Q: The target is a lysozyme from Enterobacteriaceae: MFHHRLRISSDGIALIKKFHGLSLEKYCDESGLWVIGYGHVITPSDNFSKLITPLHAEYLLYQDLRECEDNLSEIVDFRLTQNQHDALISLLFSSGRSRLAQTGIIREIKRGRYADAMQIWQNETAINGTSVASLTALRQAECALFFTGLAIEA

The starting design is a 92-residue minibinder: MEEDIYIYLHPELREENYLRVTPEGELAIRRFPDIEEKYIAFIEDLSSGEWTVEVERKDGKLRVVIEGEKYRMTFEQDGKEFVLIKSERLPQ

Predicted complex (target, then binder):
């Protein structure tokens, strides 16, 4: 390894918890996905017919974040600050690997075209083709976290 | 047949922000990220540890006492609603 692999910070985890909220019971969100915990999307391998505990919700979140970190390491091949890592993990957590790979955000960052990257990022507010209004504020917070201190051209 | 008790944590986004007490004394928490400020520390306490829930009847009204590790809140029935009547920080 020619660089140290980052883990999401406690501040990054707090950002995800703040914007995704907590539910100890499953519910169907506005995009039609069934979720539980801190925005964990229920899969065929999950069995959530009953209430979960706060510790179980944390476990699900950490499992999801570990997967996100693995996926990000395969997509991004350049050095990130801790804040930039946390922001990208948050984006990946809600958007998914395939969508992040398709959007051009990483490409524009690599090219130093930060205004273009930020515009694409701020507009990533749909899940499975359905607009999700609550993502707007999250994307703005992620962009603030990622692009602080970088030169953004008008 | 007894019904669930709902305590709403936001005046407008009620179905997304509540505490639900089942007849069996279980506590479900659902908080979309926007709850009233007075509940934030309490819900964080409940979300990070253990809790107890007690339902009692006093002066003909139901009272729900929910206790986390740091805070205790008491809600009293007012018609179909449950309103916060007491909030306490517990000694450590």
């Amino acid at each position: 390894m020619f660089h140290h692999r980052l883990r999401i910070s406690s501040d990054g985890i707090a950002l995800i918890k703040k914007f995704h909220g907590l539910s100890l019971e499953k519910y169907c969100d506005e995009s039609g996905l069934w979720v539980i915990g801190y925005g964990h999307v229920i899969t065929p391998s999950d069995n959530f017919s009953k209430l979960i505990t706060p510790l179980h919700a944390e476990y699900l979140l950490y499992q999801d974040l570990r997967e996100c970190e693995d996926n990000l390491s395969e997509i991004v091949d350049f050095r990130l600050t801790q804040n930039q890592h946390d922001a990208l993990i948050s984006l990946l957590f809600s958007s998914g690997r395939s969508r992040l790979a398709q959007t051009g955000i990483i490409r524009e960052i690599k090219r130093g075209r930060y205004a273009d990257a930020m515009q694409i990022w701020q507009n990533e507010t749909a899940i499975n083709g359905t607009s999700v209004a609550s993502l707007t504020a999250l994307r703005q917070a992620e962009c603030a976290l990622f692009f602080t201190g970088l030169a953004i051209e008008a | 047949m007894e019904e669930d008790i709902y305590i709403y944590l936001h005046p407008e986004l009620r179905e997304e922000n509540y505490l639900r007490v089942t007849p069996e004394g279980e506590l479900a928490i659902r908080r979309f990220p926007d709850i009233e400020e007075k509940y934030i520390a309490f819900i964080e306490d409940l979300s990070s540890g253990e809790w107890t829930v007690e339902v009692e009847r006093k002066d003909g009204k139901l009272r729900v006492v929910i206790e986390g590790e740091k805070y205790r809140m008491t809600f009293e029935q007012d018609g179909k609603e449950f309103v916060l009547i007491k909030s306490e920080r517990l000694p450590q």

How does it sit on the target?

A: Every structure and binding effect here comes from computation, not experiment. The binder's third strand lies along a target loop, with backbone hydrogen bonds from binder I29 to target L24 and from binder R31 to target L22. On the second strand, binder Y18 hydrogen-bonds to target E25, and binder R20 forms a salt bridge with it.

Binder E26 and A28 rest against target L51. The binder's R30 meets target S23 and Y27, its F32 meets target S134, its P33 target F19, and its W51 target P54.

Q: Call the best design so far the parent sequence. Is the binder variant Y18R+R30Y+S47L predicted to improve on it?

A: No, a large predicted step backward, with no reliable placement on the target. Binder position 18 loses the tyrosine that bonds to target E25, while leucine at binder 47 may crowd target L22, Y38 and P54, which serine only grazes.

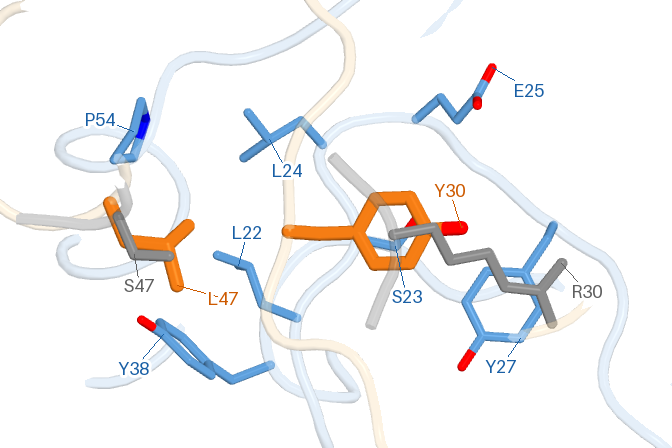
R30Y and S47L are overlaid on the parent pose near target S23, Y27 and P54, with old side chains gray, new ones orange and target residues blue. Throughout, dashed lines are the polar contacts of just the one model drawn; only those that persist from model to model count as bonds in the text.

Q: Does R30Y+R31S+F32T strengthen, weaken or preserve binding?

A: Weakens it greatly, by this estimate. Three consecutive side chains that meet target L22, S23, Y27 and S134 change together, and without a trustworthy complex none can be singled out.

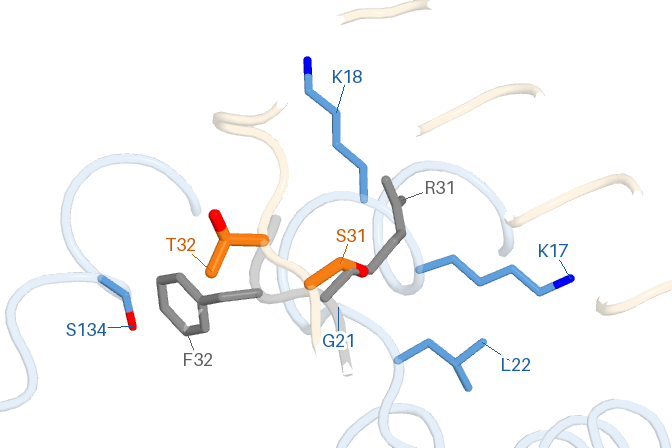
F32T and R31S are overlaid on the parent pose near target L22 and S134.

Q: Does R31Q+S47A+E54K represent an improvement?

A: Yes, a predicted improvement, and it becomes the parent sequence. Binder Q31 keeps the backbone bond to target L22 but gives up arginine's packing there. Binder A47 grazes the same residues as serine, and binder 54 stays off the interface. The contacts leave the gain unexplained.

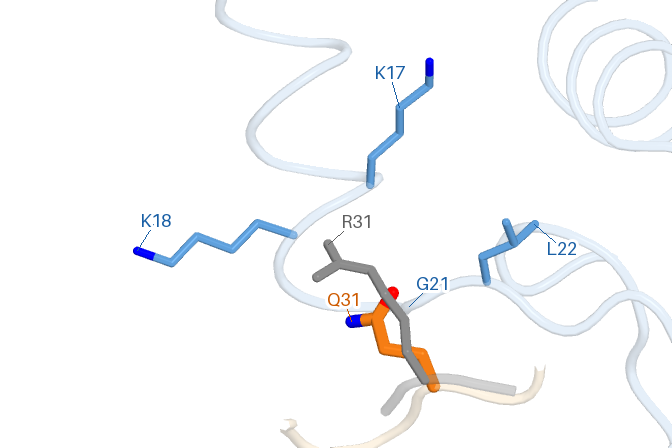
R31Q is shown near target K17, K18, G21 and L22.

Q: Is Q31K+E37P+E81D beneficial, detrimental or neutral?

A: Detrimental, as modelled. Binder K31 retains the bond to target L22, and the other two positions make no lasting contact. A positive charge near target K17 and K18 may be unwelcome, or proline may disturb the binder's helix.

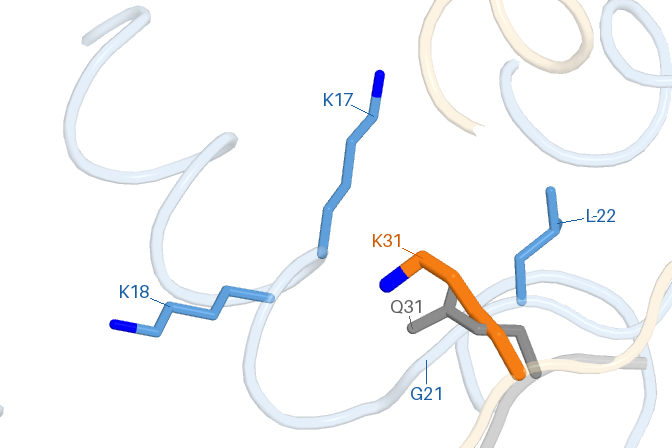
Q31K is shown near target K17, K18 and L22.

Q: Is Y18L+R20I+F32L+L46Q predicted to be the better binder?

A: No, predicted far worse, with no dependable pose. Leucine and isoleucine cannot supply the hydrogen bond and salt bridge to target E25, a plausible cause.

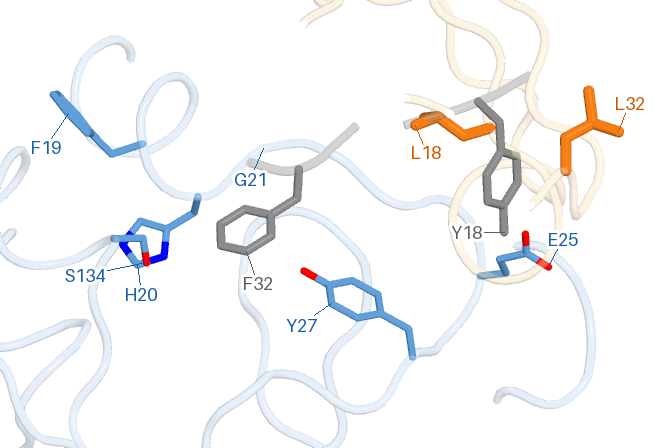
F32L and Y18L are overlaid on the parent pose near target H20, E25 and S134.

Q: Is L27F+L46M+A47W expected to improve on the parent sequence?

A: No, a long step backward in the prediction, and its placement is uncertain. All three parent residues only brush the target. Light contact need not mean spare room, and tryptophan may not fit beside target L22, Y38 and P54.

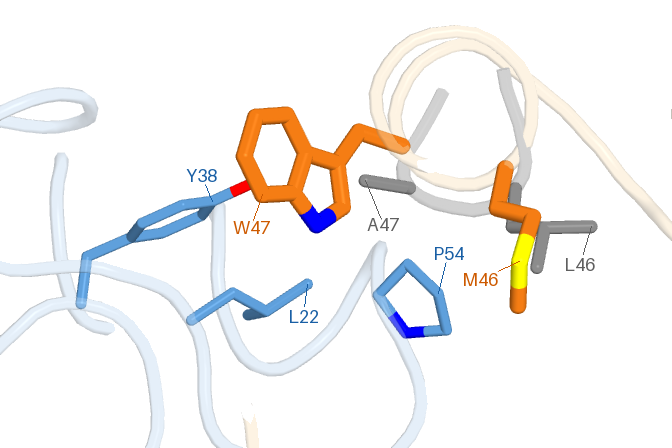
A47W and L46M are overlaid on the parent pose near target L22, Y38 and P54.

Q: What is your estimate for R20Q+E26D+A28R?

A: Much weaker predicted binding, with no settled pose. Glutamine cannot form the salt bridge to target E25, and arginine puts a long, charged chain where alanine meets hydrophobic target L51. Either could matter.

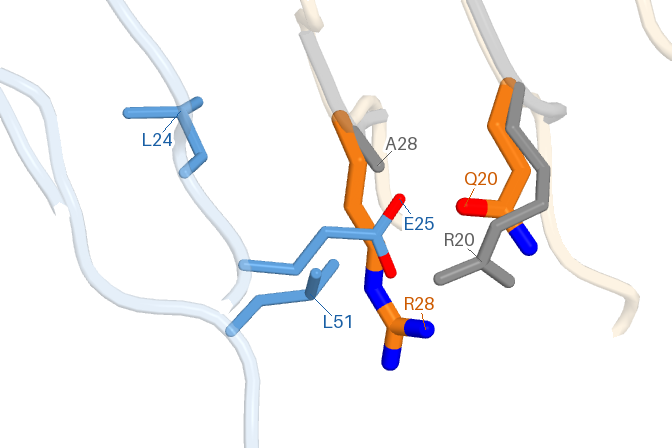
A28R and R20Q are overlaid on the parent pose near target E25 and L51.

Q: Does M1L+W51F+V65I+K86E improve binding?

A: Yes, a computed improvement, and all four substitutions carry forward. Binder W51 only skims target P54 in the parent sequence, whereas F51 sits against it. Aromatic faces suit proline rings, and the smaller ring may fit better. The other three make no steady contact but could still contribute.

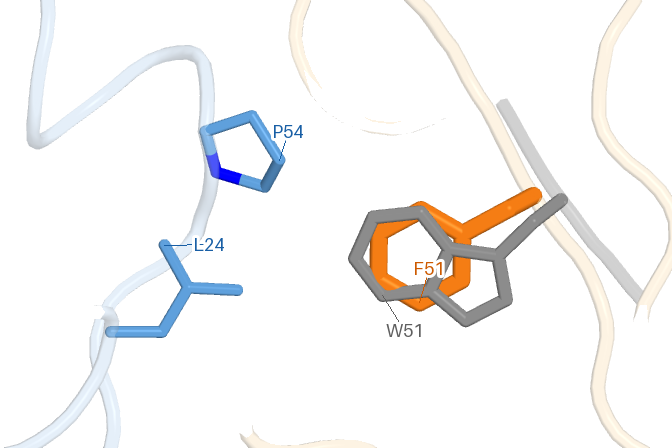
W51F is shown near target L24 and P54.

Q: Which label fits E16K+I29P+I40D: beneficial, detrimental or neutral?

A: Strongly detrimental, by prediction, with no credible complex. Binder I29 holds target L24 through both backbone bonding and packing. Proline lacks an amide hydrogen and suits strands poorly, so it probably disrupts this pairing, though I40D might also destabilize the binder's helix.

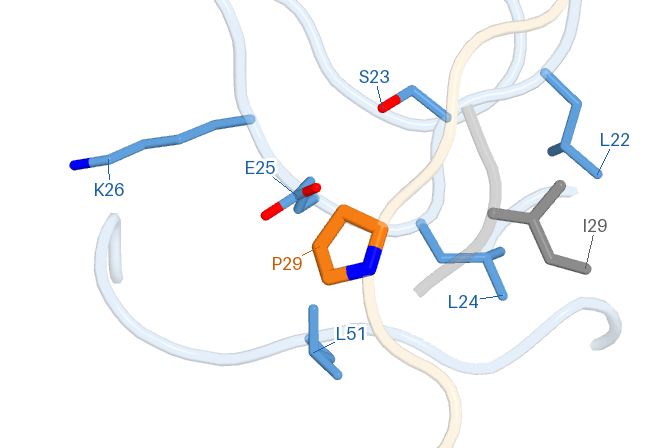
I29P is overlaid on the parent pose near target S23, L24 and E25.

Q: Is Q31A+E37K+T52S the better binder?

A: No, predicted comparable, so the parent sequence stays. Alanine keeps the bond to target L22, which needs only backbone, and the other two sites remain out of contact. Binder R30 gains contact with target S23 and binder P33 with target F19, while binder F32 loses target H20.

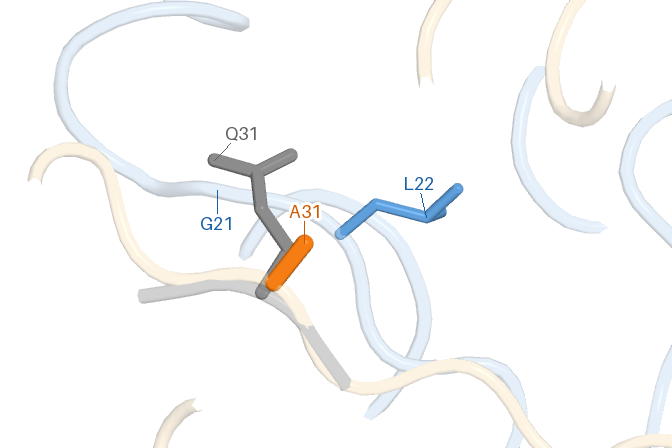
Q31A is shown near target G21 and L22.

Q: Is L27F+A28L+Q31G+L46E predicted to improve on the parent sequence?

A: No, a major predicted setback, with no reliable pose. Larger side chains may crowd target L51, and glycine may loosen the backbone that bonds to target L22.

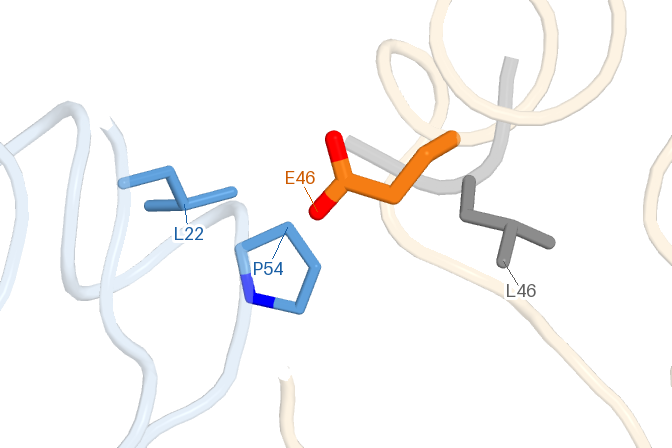
L46E is overlaid on the parent pose near target L22 and P54.

Q: Would R20Q+Q31E+L46R strengthen, weaken or preserve binding?

A: Weaken it sharply, by this estimate, leaving its placement unresolved. The salt bridge partner of target E25 is again removed, and a charge replaces the leucine near target P54. Their effects cannot be separated from that of Q31E.

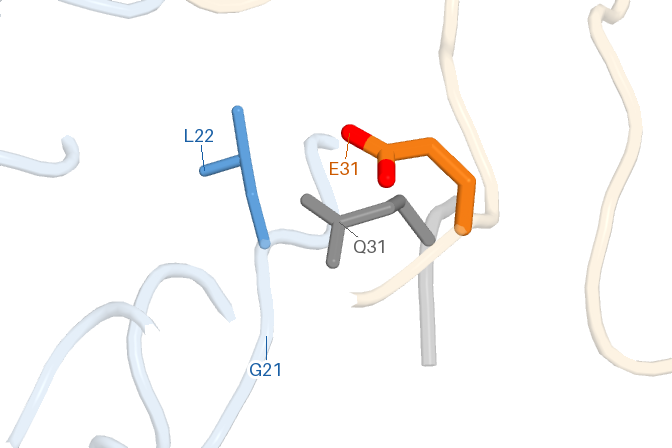
Q31E is overlaid on the parent pose near target G21 and L22.

Q: Does Y18L+Q31K+F51Y represent an improvement?

A: No, a large predicted regression, without a dependable complex. Binder R20 remains, so losing the tyrosine's bond to target E25 may be costly in itself. However, Q31K also features in an earlier losing variant, and F51Y adds a hydroxyl near target P54.

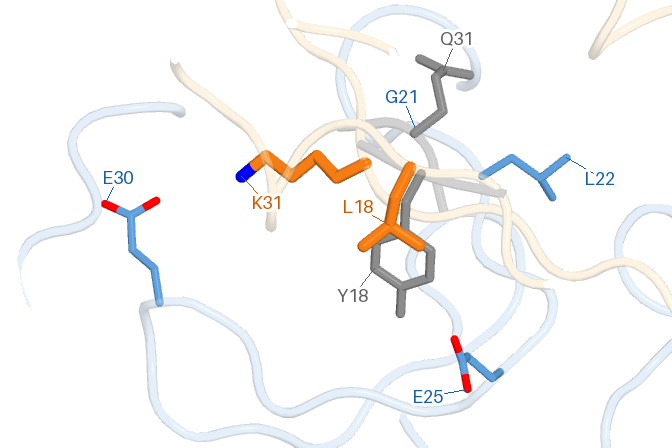
Q31K and Y18L are overlaid on the parent pose near target L22 and E25.

Q: How would you label Y18E+R20K+L27V?

A: Highly detrimental, as computed, with no convincing pose. Lysine keeps the positive charge, but glutamate replaces a hydrogen-bond partner of target E25 with a like charge, which probably repels it.

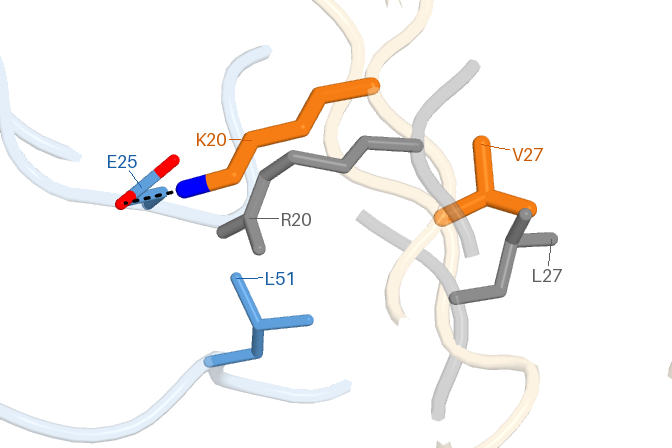
R20K and L27V are shown near target E25 and L51.

Q: Is L27F+F32V+A47L predicted to bind better?

A: No, predicted far worse. Binder L47 now presses on target L22 and P54, while binder F51 loses target P54. Binder 32 trades target F19, H20 and G21 for target Y27, and binder F27 grazes only target L51. Bulk at binder 47 may displace a more useful contact.

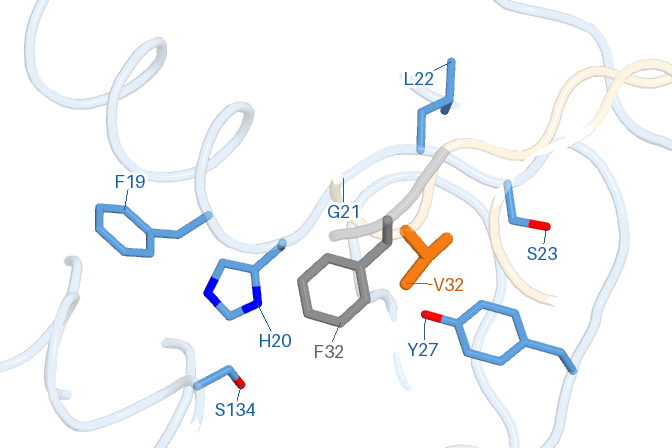
F32V is shown near target F19, H20, G21 and Y27.

Q: Is A28G+Q31E+A47Q expected to improve on the parent sequence?

A: No, a large step backward as modelled, with no clear placement. Glycine removes the methyl group against target L51 and may weaken the strand, while glutamine again enlarges binder 47.

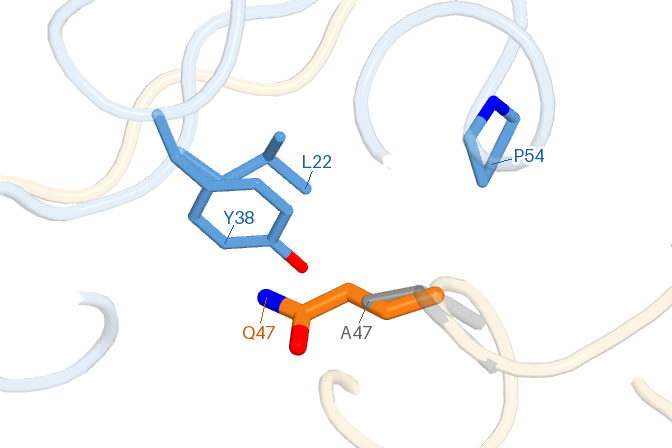
A47Q is shown near target L22, Y38 and P54.

Q: Does F32S+K80E+R89K strengthen, weaken or preserve binding?

A: Strengthens it, by this estimate, and it becomes the parent sequence. Serine gives up phenylalanine's contacts with target F19, H20 and G21, while binder P33 settles against target F19. Binder 80 and 89 make no steady contact. The large ring appears dispensable, but the contacts do not clearly explain the gain.

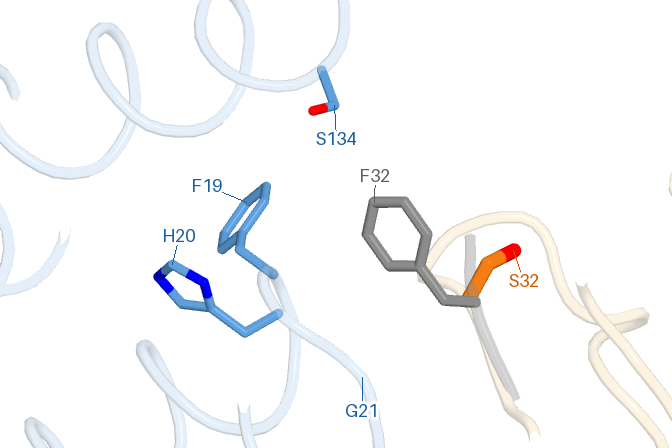
F32S is shown near target F19, H20, G21 and S134.

Q: Which design is best overall?

A: The one carrying M1L+R31Q+F32S+S47A+W51F+E54K+V65I+K80E+K86E+R89K. It is predicted to bind far better than the start, with a confidently modelled interface.

Its sequence is: LEEDIYIYLHPELREENYLRVTPEGELAIRQSPDIEEKYIAFIEDLASGEFTVKVERKDGKLRVIIEGEKYRMTFEQDGEEFVLIESEKLPQ

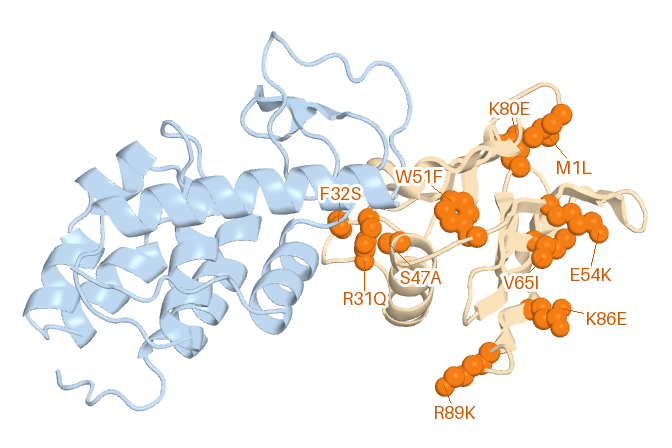
The final complex shows the target in pale blue and the binder in pale orange, with side chains that differ from the start as orange spheres.

Q: What does this target want from a binder?

A: The predictions favor backbone pairing with target L24 and L22, through a strand-forming hydrophobic residue at binder 29, here isoleucine, and through binder 31, where glutamine or alanine serves. They favor a hydrogen-bond donor and a positive charge for target E25, supplied by binder Y18 and R20.

Around that core, the favored packing puts binder E26 and small A28 against target L51, binder R30 against target Y27, binder P33 against target F19 and aromatic binder F51 against target P54. Binder 47 fares best when small, and binder 32 can be serine.

The predictions disfavor variants that remove the partners of target E25, put proline in the pairing strand, or add bulk at binder 27, 28 or 47. Because every variant combines several substitutions, each preference remains an inference.